# Side-chain replacements in a minibinder for a Rhynchophorus ferrugineus deaminase

The target was the CMP/dCMP-type deaminase domain-containing protein of Rhynchophorus ferrugineus.

Target sequence: MDSQGCSNHRRLCYLEGTNYFMGLACLTALRTFDRNNQVGVCVIDAGQKIVSLGYQNDSHAEINALNSLNSQSVSELYTMFVTKFPCSQCAYVIGTFGIKKLVYPHDKRKKIRTTNAFRILQEFGIDVEPYISNAGEIVLSLGPNN

Starting binder: DDGRYRVRAYARGQELTVRVPDRLERAAVALFLYAGLQQPEISIEEIVELLKRAAKEEGIRITVEVEPLPQ

In silico complex, binder last:
């Protein structure tokens, strides 16, 4: 296991993949016109290729991201990064689509494990992983200027 | 709270430090800096101005410090 970055014990020599994809979901959320309902989604495959982005509009960000995917092969290991824990309806769609892992923003004050959405995700066997980023700091070490 | 999280970037002989109030905003700022600092035609001053303007439009309080790296 690579422990915590490209130089093993540095937090990040470049932008760590989890922070990258969550950052992308966050930037995508900014496309939402209604500032009070900004939600963004980034979906990657097993090779960490970005296969879909979605943001909240008349439909939920999760639905928009999944609707733009053309393939539903059972061999695909999709991971969804989302800026807000999904509702029950979206959890069901996420599961039936075949998403294998969900990364959501952890908040210790919220008991997401007691929600219907969490139970639905668990019933589909989805790995529900909290985004618990590094201890307050992301460090970028970029190479020399070109 | 509004300066709890940080992104530090080491690029072009300088250290940029951006403080943000939320982890998700920190991830977004990190990606912004990662992408922007790889474009040599965009100065650090321009990147900082763009970041500050975007944060203001989104109602996000940030602080930005730029310092030369020690020799």
């Amino acid at each position: 296991m690579d422990s915590q970055g490209c130089s093993n014990h540095r937090r990040l020599c470049y932008l760590e993949g989890t922070n990258y994809f969550m950052g992308l979901a966050c930037l995508t959320a900014l496309r939402t016109f209604d500032r009070n309902n900004q939600v963004g989604v980034c979906v990657i495959d097993a090779g960490q290729k970005i296969v879909s982005l979605g943001y909240q509009n008349d439909s939920h960000a999760e639905i928009n991201a999944l609707n733009s995917l053309n393939s539903q092969s059972v061999s695909e290991l999709y991971t969804m990064f989302v800026t807000k824990f999904p509702c029950s309806q979206c959890a069901y769609v996420i599961g039936t689509f075949g998403i294998k892992k969900l990364v959501y923003p952890h908040d210790k004050r919220k008991k997401i494990r007691t929600t219907n959405a969490f139970r639905i995700l668990q019933e589909f066997g989805i790995d529900v992983e909290p985004y618990i980023s590094n201890a307050g700091e992301i460090v970028l070490s970029l190479g020399p200027n070109n | 709270d509004d300066g709890r999280y940080r992104v530090r970037a080491y690029a072009r002989g300088q250290e940029l430090t951006v403080r943000v109030p939320d982890r998700l905003e920190r991830a977004a700022v990190a990606l912004f800096l990662y992408a922007g600092l790889q474009q040599p035609e965009i100065s650090i001053e321009e990147i900082v101005e763009l970041l500050k303007r975007a944060a203001k439009e989104e109602g996000i309080r940030i602080t930005v410090e730029v310092e030369p790296l020690p020799q």

Every structure and binding outcome here was predicted by computer, and none was measured in an experiment.

1. We begin with A27L, in the binder's first helix, where alanine rested against target Met22. Predicted binding was weaker, and the starting design remained the template. The candidate had no reliable placement on the target, so the cause was unclear.

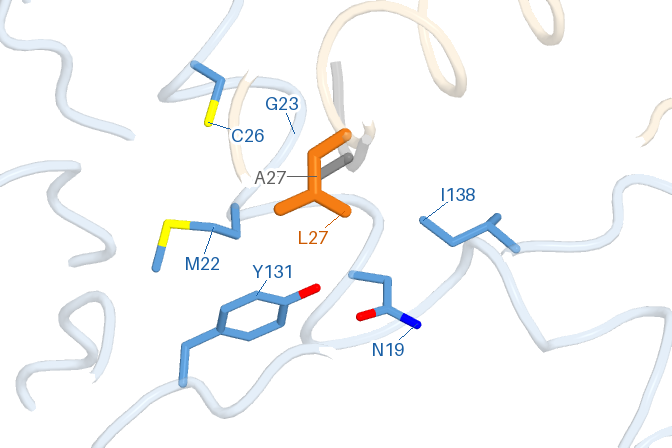
A27L near target Met22, Gly23 and Tyr131, with the old side chain gray, the new one orange and target residues blue. The close-ups each come from a single predicted structure, whose polar contacts are dashed; the description keeps to bonds found in a majority of the models.

2. Next door, A28G removed a methyl group that touched target Leu27. Predicted affinity fell. The binding geometry was uncertain, but glycine probably both gave up that contact and loosened the helix.

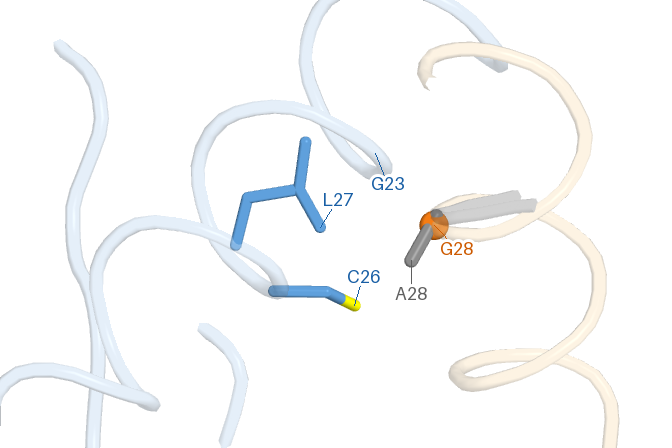
A28G beside target Gly23, Cys26 and Leu27.

3. R26E reversed a charge on the same helix. The arginine had hydrogen-bonded to target Ser133 and the Gly136 backbone, and lay against Gly136, Glu137 and Ile138. Predicted binding was far weaker, with no dependable complex. Glutamate cannot donate those bonds, and target Glu137 may have repelled it.

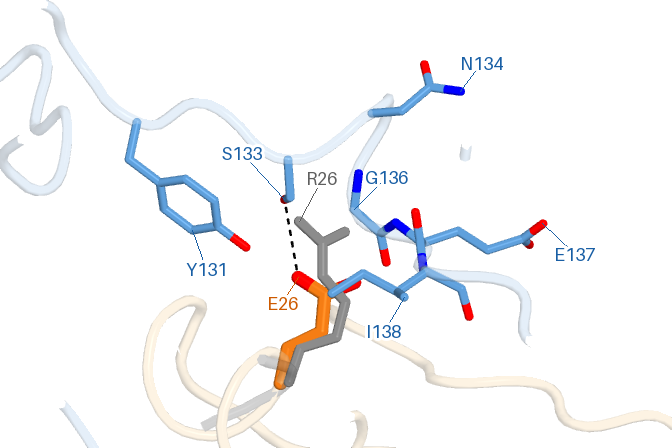
R26E near target Ser133, Gly136, Glu137 and Ile138.

4. A30R replaced a first-helix alanine nestled against target Leu15 and Ile138. Predicted affinity dropped sharply. No trustworthy arrangement emerged, plausibly because a long, charged side chain did not suit this nonpolar spot.

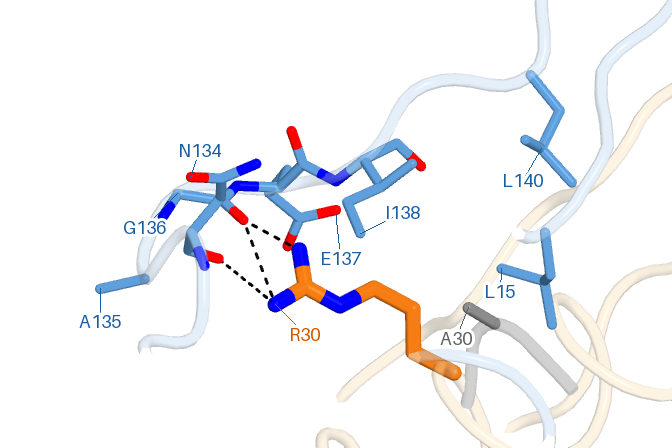
A30R near target Leu15, Ile138 and Leu140.

5. This candidate combined Y5L, in the binder's first strand, with L24W, in its first helix. Tyr5 only grazed target Gly136, whereas Leu24 sat among target Met22, Cys26, Thr83, Pro105 and Tyr131. The pair was expected to hurt badly, and its docking was unresolved. Crowding by tryptophan was a possible cause, though neither replacement was tried alone.

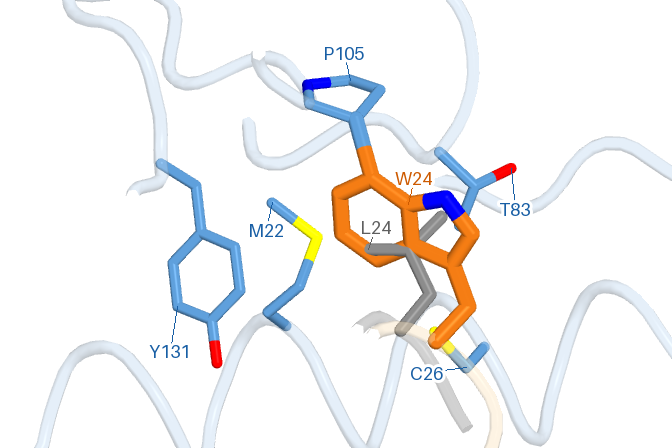
L24W among target Met22, Cys26, Thr83, Pro105 and Tyr131.

6. Y10Q and R12L altered the first strand and the following loop. Tyr10 leaned on target Val139 and made backbone hydrogen bonds with target Leu140 and Leu142, while Arg12 just brushed target Asn145. Predicted binding was much weaker, without a credible bound structure. Losing the aromatic ring may have unsettled the strand pairing, but R12L could also have contributed.

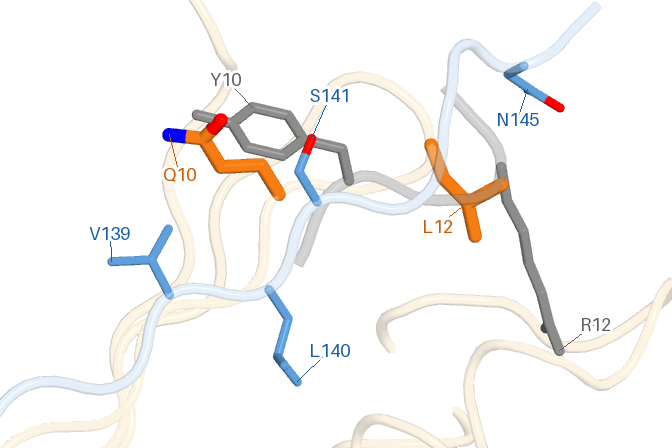
Y10Q and R12L near target Val139, Leu140, Ser141 and Asn145.

7. E25H and A35E changed first-helix residues that had no lasting contact with the target. Predicted affinity rose, and this candidate became the template. Glu35 hydrogen-bonded to target Tyr20, His25 made no stable contact, and binder Arg23 lost its bond to the target Tyr131 backbone. The new bond was a plausible source of the gain, although the replacements were not separated.

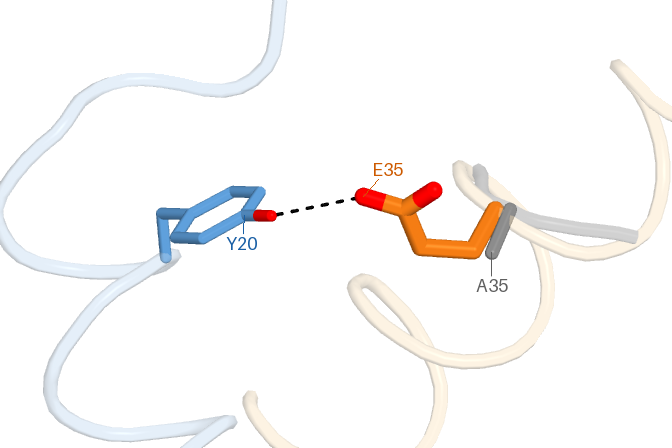
A35E beside target Tyr20.

8. R26M replaced the arginine that, in this template, bonded to target Ser133 and the backbones of Ala135 and Gly136, and touched Glu137 and Ile138. Predicted binding weakened. Methionine lay against target Gly136, Glu137 and Ile138, and binder Tyr5 reached Gly136, but the hydrogen bonds were gone. Together with R26E, this suggested that the target loop needed a hydrogen-bond donor here.

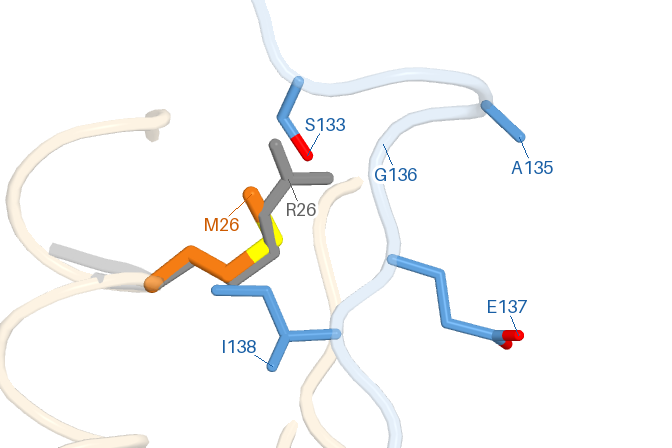
R26M near target Ser133, Ala135, Gly136 and Ile138.

9. L37F changed a first-helix leucine touching target Leu142, and E58L a second-helix glutamate touching target Leu30. Together they were expected to hurt. Both new side chains kept those partners, and binder Tyr34 reached target Cys13, while binder Arg26 lost its bond to the target Ala135 backbone. These shifts did not clearly explain the decline.

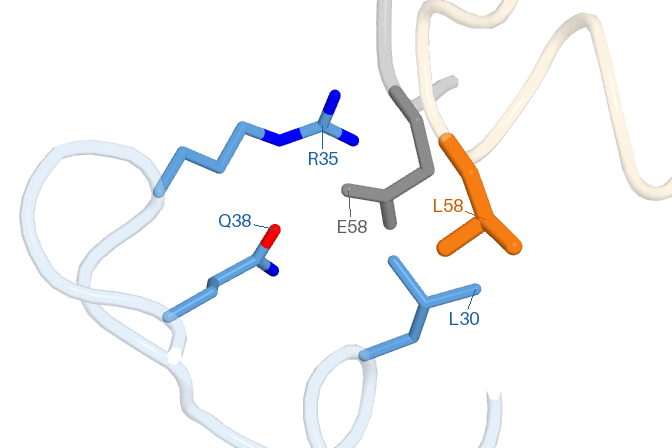
E58L near target Leu30, Arg35 and Gln38.

10. A27L returned, now with A54L in the second helix. Ala27 only skimmed target Asn19, Met22, Gly23, Tyr131 and Ile138, and Ala54 had no persistent partner. Predicted binding was stronger, making this the template. Leu27 settled against target Met22, Gly23, Cys26 and Tyr131, while Leu54 made no firm contact. Binder Val7 gained target Ile138 and binder Arg26 bonded to the target Asn134 backbone, as binder Arg6, Arg23 and Leu24 shed contacts. Leucine may have filled spare room, but it had hurt in candidate 1, so any benefit apparently depended on A54L or the replacements from candidate 7.

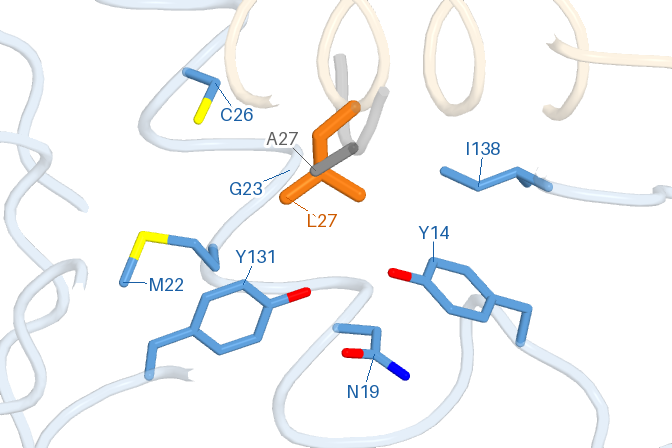
A27L among target Met22, Gly23, Cys26 and Tyr131.

11. E58A shortened the glutamate that touched target Leu30 and hydrogen-bonded to target Gln38 and, through backbone, Arg35. Predicted affinity rose, and the replacement joined the template. Ala58 kept Leu30 and made a backbone bond with Gln38. Binder Leu54 and Ile60 now also reached target Leu30, and binder Lys56 made a backbone bond with target Arg35, though binder Val7 left target Ile138. A small side chain probably let the second helix sit closer, which the leucine of candidate 9 may not have allowed.

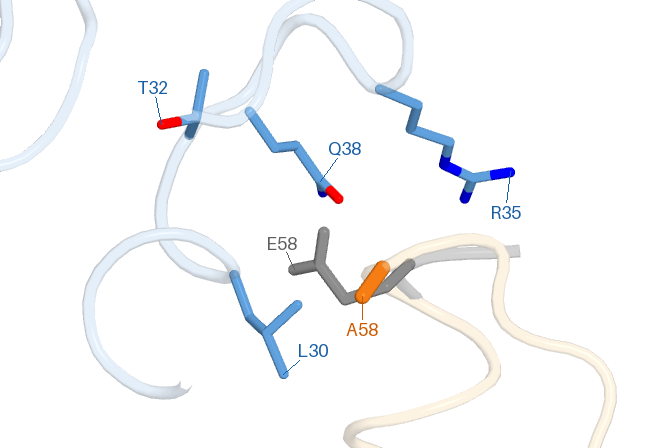
E58A near target Leu30, Arg35 and Gln38.

12. E35H exchanged the glutamate bonded to target Tyr20. Predicted binding was essentially unchanged, and the template kept Glu35. Histidine preserved the bond and also rested against Tyr20, while binder Arg23 bonded to the target Ser133 backbone. A negative charge therefore seemed unnecessary at this position.

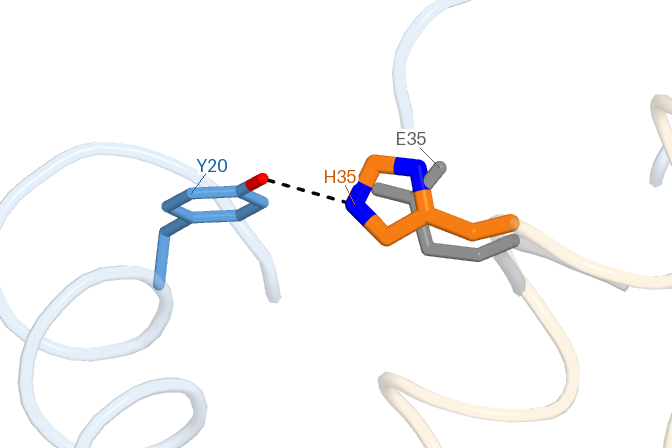
E35H beside target Tyr20.

13. R23P and L27N both lay in the first helix. Arg23 touched target Ser133 and Ala135, and Leu27 touched target Met22, Gly23 and Tyr131. Predicted affinity fell. Pro23 retained only Ser133, while Asn27 met target Asn19 and hydrogen-bonded to Tyr131. Binder Tyr5, Arg6 and Leu24 gained contacts, but binder Arg26, Leu54 and Ala58 lost some. The new polar bond may not have repaid the lost nonpolar packing, or proline may have disturbed the helix.

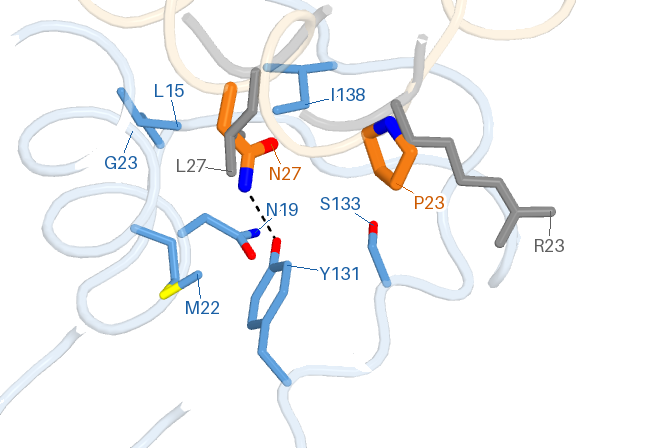
L27N and R23P near target Asn19, Met22, Tyr131 and Ser133.

14. L24I and L54F replaced binder leucines, the former against target Cys26 and Pro105, the latter against target Leu30. Predicted binding was far weaker. Ile24 kept both partners, but Phe54 and binder Ile60 no longer held Leu30. The ring may have displaced the second helix, although isoleucine, which suits helices less well than leucine, could have shared the blame.

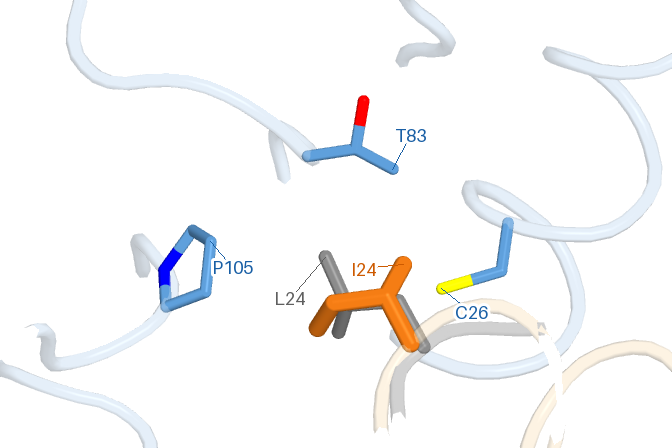
L24I near target Cys26, Thr83 and Pro105.

15. L24F and L37K changed leucines at opposite ends of the first helix, touching target Cys26 and Pro105, and target Leu142, respectively. Predicted affinity fell steeply, and the binder could not be placed with confidence. Either a bulky ring in a snug site or a charge against Leu142 could have been responsible.

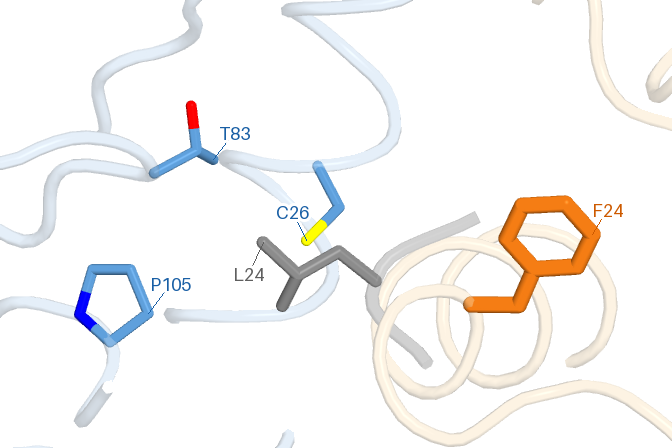
L24F near target Cys26, Thr83 and Pro105.

16. Q14Y, P21K and L31V came together. Gln14, in the second strand, and Pro21, in a loop, had no regular target partners, while first-helix Leu31 touched target Tyr20, Gly23, Leu24 and Leu27. The combination was expected to help and became the template. Tyr14 and Lys21 stayed out of the interface, and Val31 kept leucine's partners while adding target Leu15. Binder Ala30 also met target Leu15 and binder Val7 regained target Ile138, while binder Arg23 stopped packing against target Ser133. Valine may have allowed a closer fit, but its effect was not isolated.

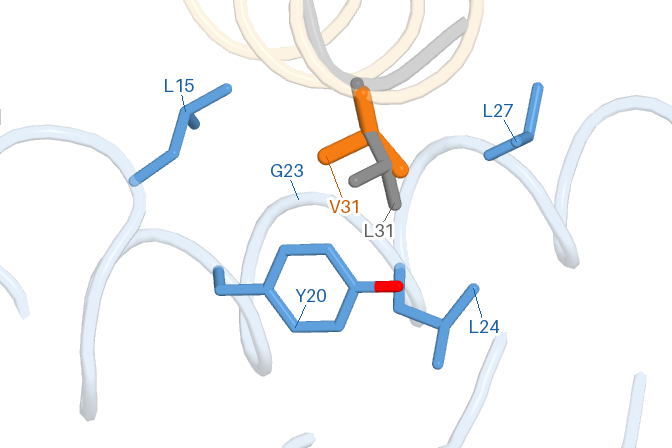
L31V among target Leu15, Tyr20, Gly23, Leu24 and Leu27.

Candidate 16 was the best overall, with a confidently modelled interface and far stronger predicted binding than the start. It carried Q14Y, P21K, E25H, A27L, L31V, A35E, A54L and E58A.

Final binder: DDGRYRVRAYARGYELTVRVKDRLHRLAVAVFLYEGLQQPEISIEEIVELLKRLAKEAGIRITVEVEPLPQ

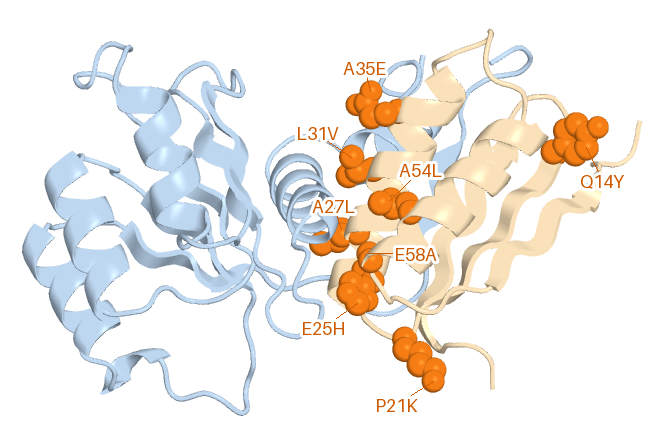
The final complex, with the target pale blue, the binder pale orange and side chains that differ from the start as orange spheres.

So what did this target want? The predictions favored a binder strand pairing with the backbone of target Ile138, Leu140 and Leu142, with binder Arg6 and Arg8 forming salt bridges to target Glu137 and binder Tyr10 covering target Val139.

On the binder's first helix, they favored a nonpolar face: Leu24, Ala28, Ala30, Val31, Tyr34 and Leu37, plus Leu27 in the right company. Around it, binder Arg26 donated hydrogen bonds to the target loop near Gly136, and glutamate or histidine at binder position 35 bonded to target Tyr20. Around the second helix, they favored a small Ala58, with binder Leu54 and Ile60 joining it on target Leu30.

They disfavored replacing binder Arg26 with glutamate or methionine, and putting glycine at binder position 28 or arginine at 30. Aromatic rings at binder positions 24, 37 and 54, glutamine at 10, asparagine at 27 and lysine at 37 also looked unfavorable, though each was seen only alongside another replacement.